# Mutating a minibinder against an Asgard Roadblock/LAMTOR2 protein

The target was a Roadblock/LAMTOR2 domain-containing protein from the Asgard group.

Target sequence: MVFNKSVFLGEILRNFQAKSPTKASAIVSKEGLLIASIQDTDFNEELIAGMAADMLVLGEKTTYEILDSHPDKIIIESKKGTIILIPAGNEAVFFSVINGKNLGLVLFNMRVAAEKTKKILDGT

Starting binder sequence: NERLIFNFQLKILPRIKDRVIEFIKELGKGVNENSVELLYEQSLILREYIKKSKVSEKEREEALKQIDVLIKLLAIILKIIEEIKKAKQ

The predicted pose of the binder on its target:
Amino acid sequence: MVFNKSVFLGEILRNFQAKSPTKASAIVSKEGLLIASIQDTDFNEELIAGMAADMLVLGEKTTYEILDSHPDKIIIESKKGTIILIPAGNEAVFFSVINGKNLGLVLFNMRVAAEKTKKILDGT
Amino acid sequence: NERLIFNFQLKILPRIKDRVIEFIKELGKGVNENSVELLYEQSLILREYIKKSKVSEKEREEALKQIDVLIKLLAIILKIIEEIKKAKQ
Repeated sequence: MVFNKSVFLGEILRNFQAKSPTKASAIVSKEGLLIASIQDTDFNEELIAGMAADMLVLGEKTTYEILDSHPDKIIIESKKGTIILIPAGNEAVFFSVINGKNLGLVLFNMRVAAEKTKKILDGT
Repeated sequence: NERLIFNFQLKILPRIKDRVIEFIKELGKGVNENSVELLYEQSLILREYIKKSKVSEKEREEALKQIDVLIKLLAIILKIIEEIKKAKQ
């Protein structure tokens, strides 16, 4: 079951990478396991998956307690790059790291990729 | 960093447990079988990561005990879903 979805998710990542200048991108389960990733980075993918899930848990708790809401996205900006998480349905988070350039384009493409991921993981 | 990775893997266990509890609560309401199957497969992957982790034998065995219980519960949930589907035919 999951292995067939893994092939489609890999394609989503490749298409996203082709449209967006990112240092890394991944699809991570909300529990903290790596589902799919691009292999051309120096980042430790297992650490990315764990940290992404931690950030989402805290983001969900914070928005729930303060705003009675859910996070649409999480953006962490630093001098050496920007980290972006976008929820991709009930099962996953779409993760990317960029140099801080073209944030608008990256966000647009991430929303498209996250919707495709949601349809695959939440669907039939 | 082997220790940091293991610590993140340990955080996954209570998250799986919470999902299992939610699935059990939803069995009569119509639980999403695809979600249960995905979590089952992810739990098998996590078990393999734990088995290969370079931590103490005691820590590894304790984590394996926890994930094995969760895997068994997920398998039972999948079986219950199958039996409910047969009863509706």

All structures and binding effects here were computed, and none was tested experimentally.

## Trial 1: I to K at position 5

In the binder's first helix, I5 rested against target L47. The mutation to lysine was predicted to be neutral for binding, so the starting design remained the parent sequence. Lysine still reached L47, its hydrocarbon stem probably standing in for isoleucine.

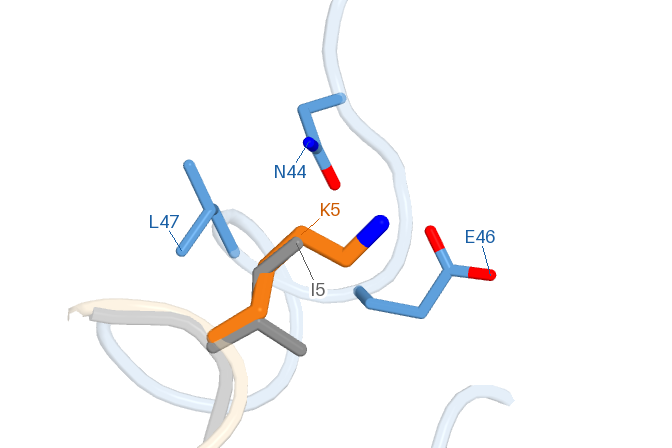
I to K at position 5, with the old side chain gray, the new one orange and target N44, E46 and L47 blue. Here and below, any dashes link polar atoms that lie close in one sampled model; the text goes by what most predictions agree on, which may be fewer bonds.

## Trial 2: L to F at position 4, I to A at 12, R to K at 15, R to G at 19

Binder L4 touched target L47, and I12 lay on the target's E31–L33 loop. R15 hydrogen-bonded to the backbone of target E31 and formed a salt bridge with D54, while R19 paired with target E31 and E91.

The variant was predicted to bind far less strongly and was dropped. It could not be placed reliably on the target, leaving its contacts unknown. Losing both arginines may have contributed.

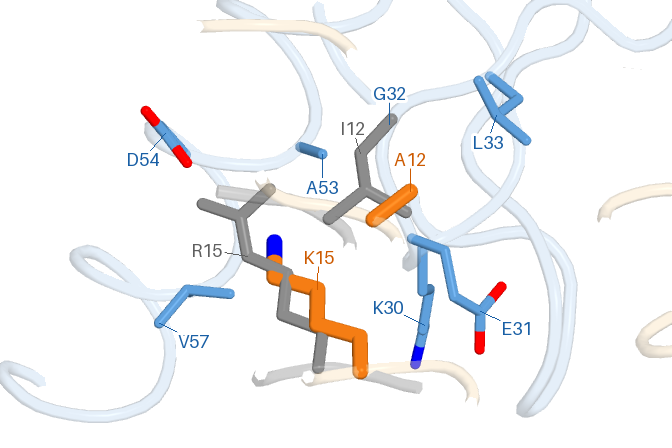
R to K at position 15 and I to A at 12, near target E31, L33 and D54.

## Trial 3: K to A at position 11, N to D at 34, L to T at 39, E to R at 41

Binder K11 formed a salt bridge with target D54. In the second helix, N34 grazed the target, while L39 and E41 touched target E31 and V2, respectively.

The computed change in binding was a decrease, and the parent sequence stayed. D34 gained a salt bridge with target K5, but the other three positions lost steady contact, which probably outweighed it.

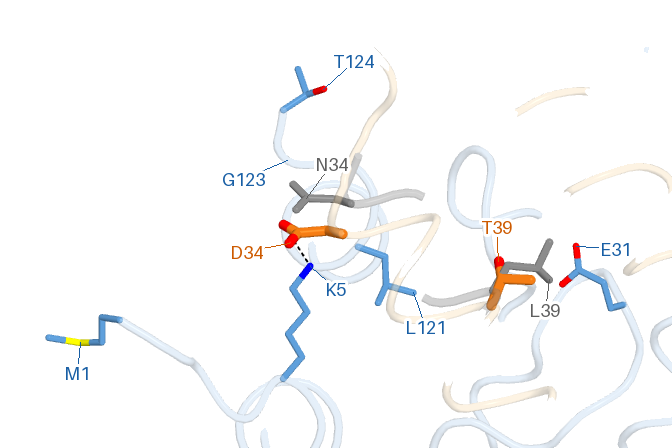
N to D at position 34 and L to T at 39, near target K5 and E31.

## Trial 4: S to F at position 35

Binder S35, in the second helix, hydrogen-bonded to target E91. Phenylalanine weakened predicted binding and was not kept. Its ring lay against target E91 and D122, likely a poor substitute for a hydroxyl beside acidic residues.

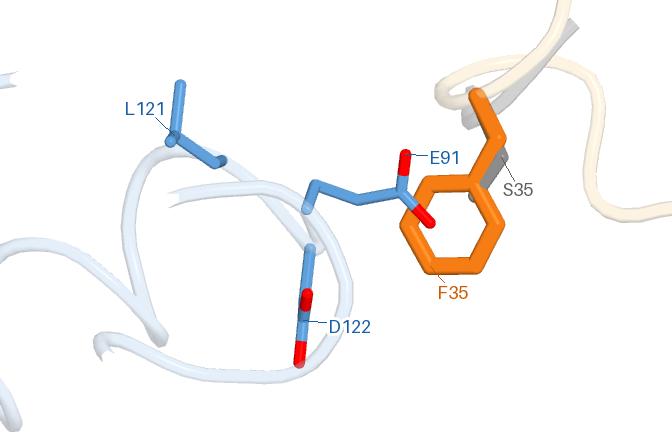
S to F at position 35, beside target E91, L121 and D122.

## Trial 5: I to K at position 5, F to M at 8, Q to R at 9, Y to R at 49

Binder I5 touched target L47, and F8 covered target L47, G50, M51 and D54. Q9 had no steady partner, and Y49 leaned on target L33.

Together, the mutations were predicted to be beneficial, and the variant became the parent sequence. Binder K5 only brushed the target, and M8 retained target L47 and G50. R9 formed a salt bridge with target E46, which R49 also contacted. Positive charge around this glutamate plausibly helped, though no single mutation could be credited.

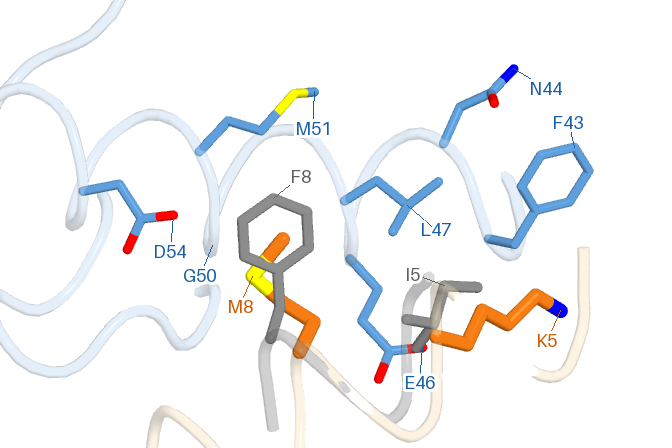
F to M at position 8 and I to K at 5, near target E46, L47, G50 and M51.

## Trial 6: S to F at position 35

In the new parent sequence, S35 still hydrogen-bonded to target E91. The phenylalanine variant was expected to bind less strongly and was discarded. The ring touched target E91, L121 and D122, but wider contact apparently could not repay the lost hydrogen bond.

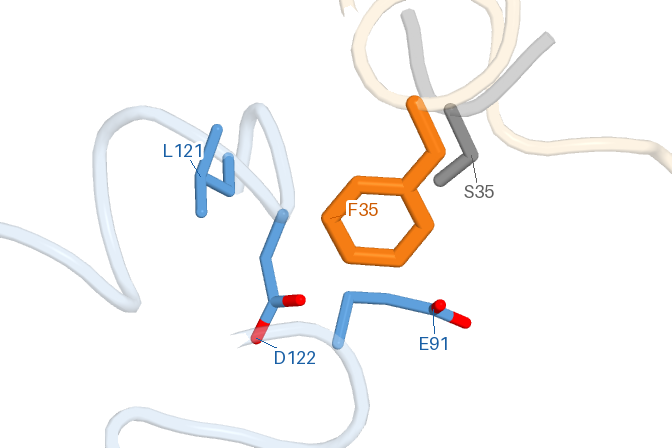
S to F at position 35, with target E91, L121 and D122.

## Trial 7: I to V at position 12

Binder I12 sat against target E31, G32 and L33. Predicted binding decreased with valine, so isoleucine stayed. Valine reached the same three residues, while binder Q42 lost hydrogen bonds to target S29 and the L33 and L34 backbone. The cost may therefore have been indirect and dependent on the surrounding sequence.

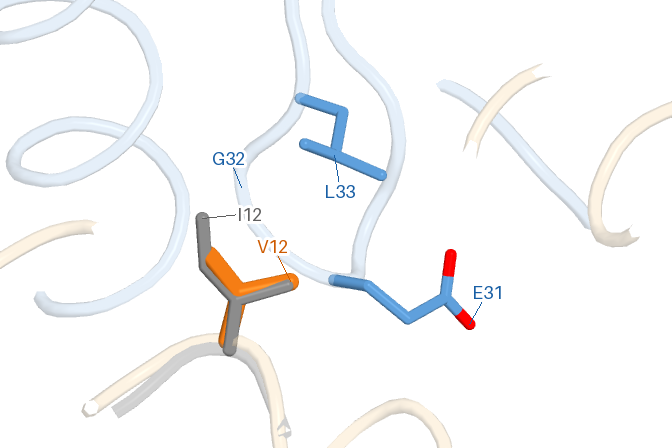
I to V at position 12, beside target E31, G32 and L33.

## Trial 8: L to I at position 13

Binder L13, in the first helix, made no lasting target contact. Isoleucine had essentially no effect on predicted binding and was not adopted. It also stayed clear of the target, probably explaining the tolerance.

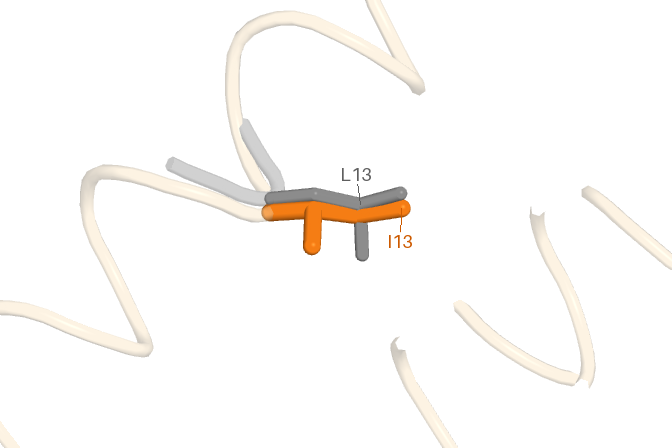
L to I at position 13, with no target residue close enough to draw.

## Trial 9: I to V at position 12, R to K at 15, S to D at 35, Q to L at 42

Binder I12, R15 and Q42 all engaged the target's S29–L34 stretch, with R15 also reaching target D54. S35 bonded to target E91.

The combination was predicted to be highly detrimental and was rejected. No dependable arrangement of the complex emerged. Aspartate may have repelled target E91, and leucine could not supply glutamine's side-chain hydrogen bonds, but the individual costs were unresolved.

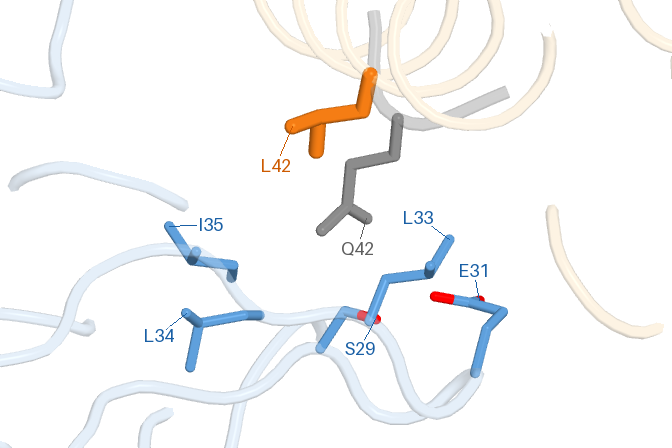
Q to L at position 42, overlaid on the parent sequence's pose near target S29, L33 and L34.

## Trial 10: N to Q at position 34

Binder N34 skimmed target F3, K5, I120 and L121. The glutamine variant was expected to bind about as strongly, and the parent sequence stood. Q34 merely grazed target F3 and K5, suggesting a peripheral position. Binder Q42 lost its bond to target S29 without evident cost.

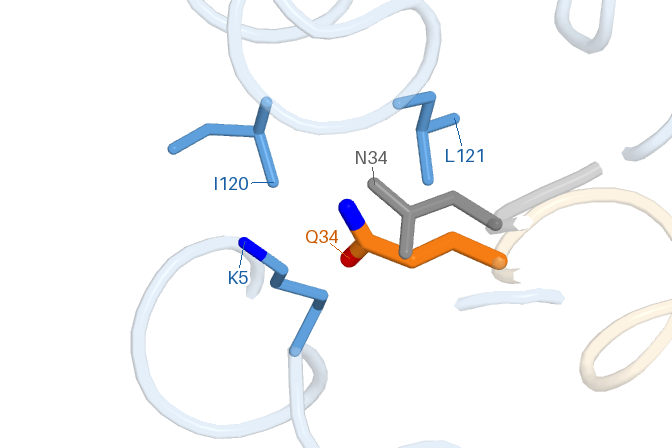
N to Q at position 34, near target K5, I120 and L121.

## Trial 11: R to K at position 49

Binder R49, in the second helix, pressed against target E46. The modeled result of lysine was a decrease in binding, so arginine remained. Lysine kept the charge but scarcely reached E46, suggesting that arginine's length or broad, flat tip mattered.

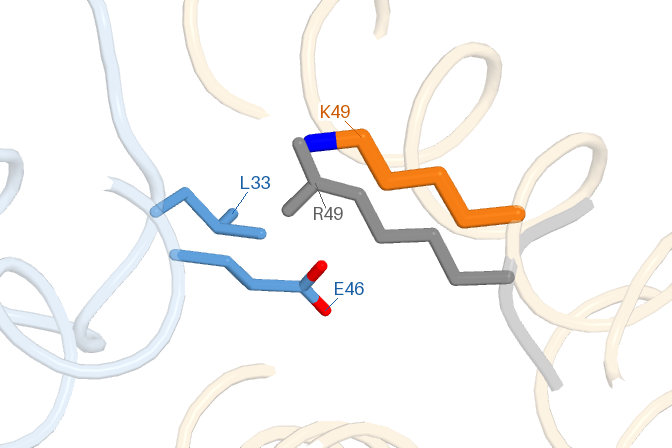
R to K at position 49, near target L33 and E46.

## Trial 12: P to S at position 14

Binder P14 lay within the first helix, without steady target contact. Serine improved predicted binding and entered the parent sequence.

S14 had no steady partner either. Elsewhere, binder R19 regained a salt bridge with target E31 and binder L38 met target E91, while Q42 lost its bonds to the target backbone. Proline interrupts a helix's hydrogen bonding, so removing it may have seated this helix better.

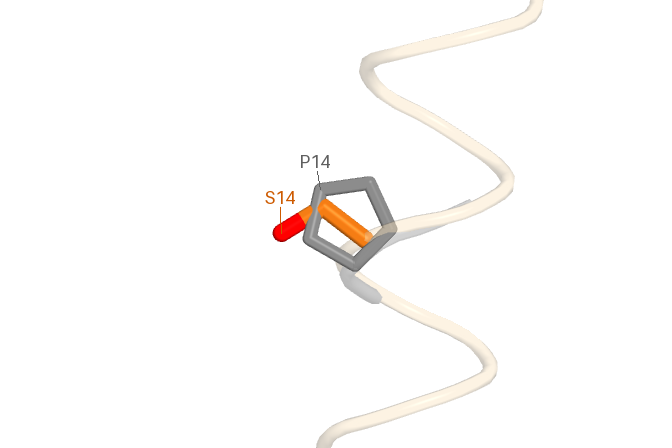
P to S at position 14, with no target residue near enough to show.

## Trial 13: I to V at position 12

With S14 in place, binder I12 still touched target E31, G32 and L33. This time valine was neutral for predicted binding, and it was not retained. It kept only target G32 and L33. The Q42 backbone bonds lost in trial 7 were already absent, perhaps leaving less to disturb.

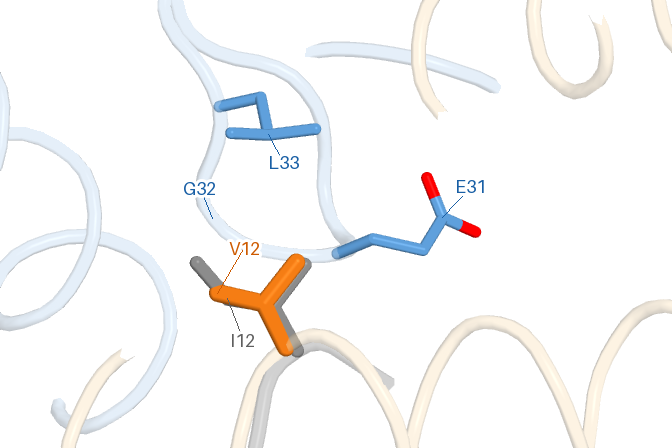
I to V at position 12, with target E31, G32 and L33.

## Trial 14: R to Q at position 9, S to P at 35, Q to E at 66, L to I at 73

Binder R9 paired with target E46, and S35 with target E91. Q66 and L73, in the third helix, made no steady target contact.

The variant was predicted to bind less strongly and was set aside. Q9 lost the salt bridge, P35 touched E91 without hydrogen bonding, and the third-helix positions stayed uninvolved. Either lost polar contact could have contributed.

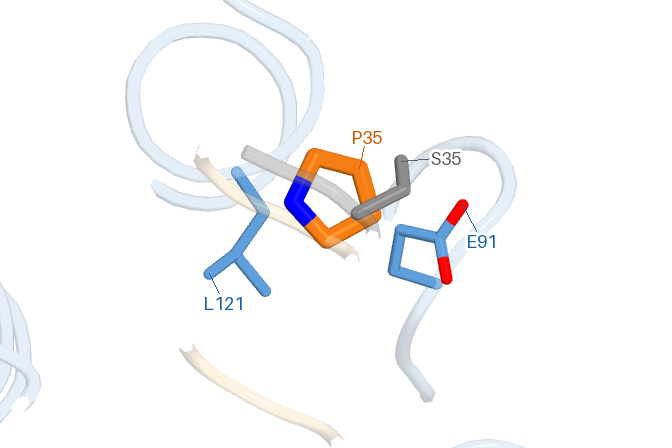
S to P at position 35, near target E91 and L121.

## Trial 15: R to L at position 15

Binder R15 linked the target's E31 backbone with its D54 side chain. The computed change with leucine was a large decrease in binding, so arginine stayed. Leucine still touched E31 but made neither the hydrogen bond nor the salt bridge, suggesting that these anchored the interface.

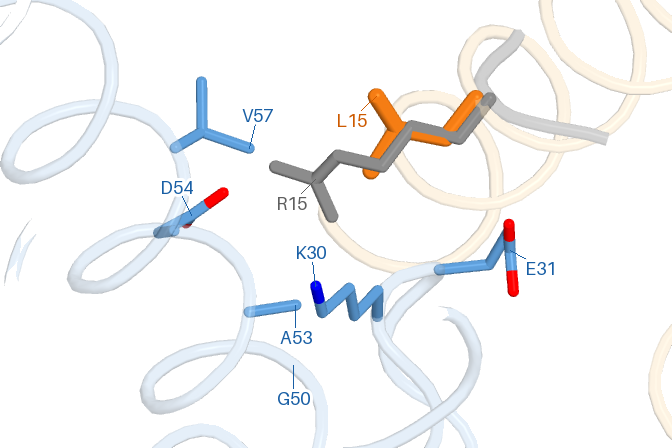
R to L at position 15, near target E31, A53 and D54.

## Trial 16: L to D at position 4, K to I at 5, I to A at 12, Q to M at 42

Binder L4 touched target L47, which binder K5 only grazed. I12 covered target E31–L33, and Q42 bonded to target S29.

The mutations left predicted binding about the same and were not carried forward. D4 barely reached target L47, and A12 kept only target L33. However, I5 settled against target L47 and M42 against target L33 and I35, so new hydrophobic contacts may have offset the losses.

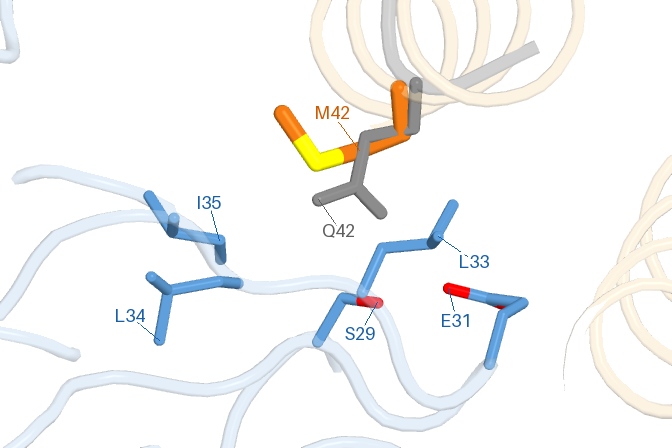
Q to M at position 42, near target S29, L33 and I35.

## Trial 17: K to F at position 5

Binder K5 lightly brushed target N44, E46 and L47. Phenylalanine was predicted to benefit binding and was kept. It packed against all three, although binder L4 lost contact with L47. Since isoleucine and lysine had fared alike here, the broad ring probably mattered more than hydrophobicity alone.

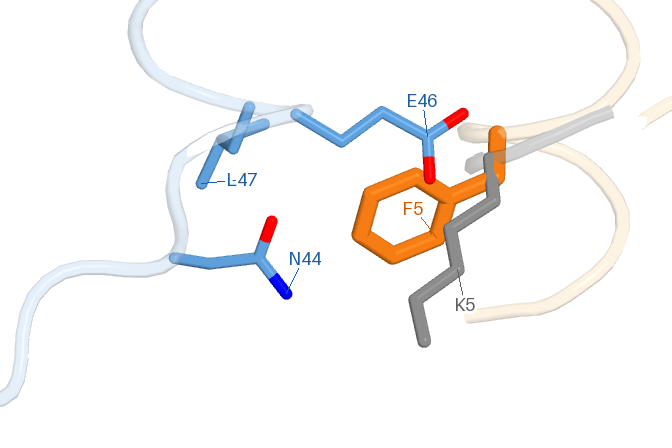
K to F at position 5, beside target N44, E46 and L47.

## The final design and what the predictions favored

The best design combined the mutations of trials 5, 12 and 17, giving F5, M8, R9, S14 and R49. Its predicted binding was far better than the starting design's, and its interface was modeled with confidence.

Final binder sequence: NERLFFNMRLKILSRIKDRVIEFIKELGKGVNENSVELLYEQSLILRERIKKSKVSEKEREEALKQIDVLIKLLAIILKIIEEIKKAKQ

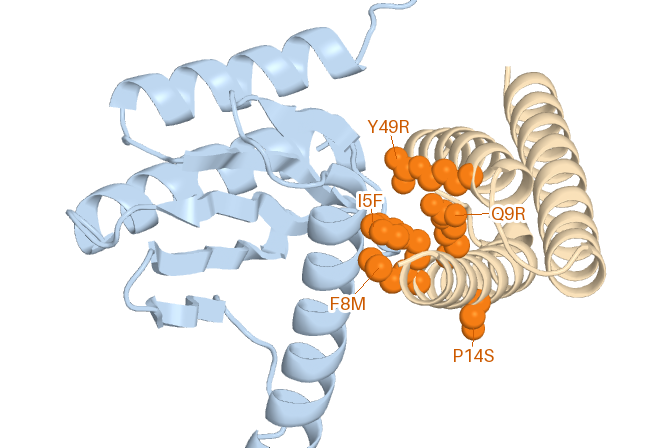
The final complex, with the target pale blue, the binder pale orange and side chains differing from the start as orange spheres.

The predictions most clearly favored arginine at binder position 15, spanning the target's E31 backbone and D54. Other basic residues complemented this acidic surface: R9 and R49 met target E46, K11 met target D54, and R19 met target E31 and E91. Of these four, only R49 was tested alone, and it outperformed lysine.

They also favored an aromatic ring at position 5 and a small hydrogen-bonding residue at 35, facing target E91. Hydrophobic M8 and I12 covered target L47 and L33, respectively, and Q42 bonded to target S29, though positions 12 and 42 tolerated change in some backgrounds. The choices to avoid were proline at 14, a bulky ring at 35 and, especially, a nonpolar replacement such as leucine for R15.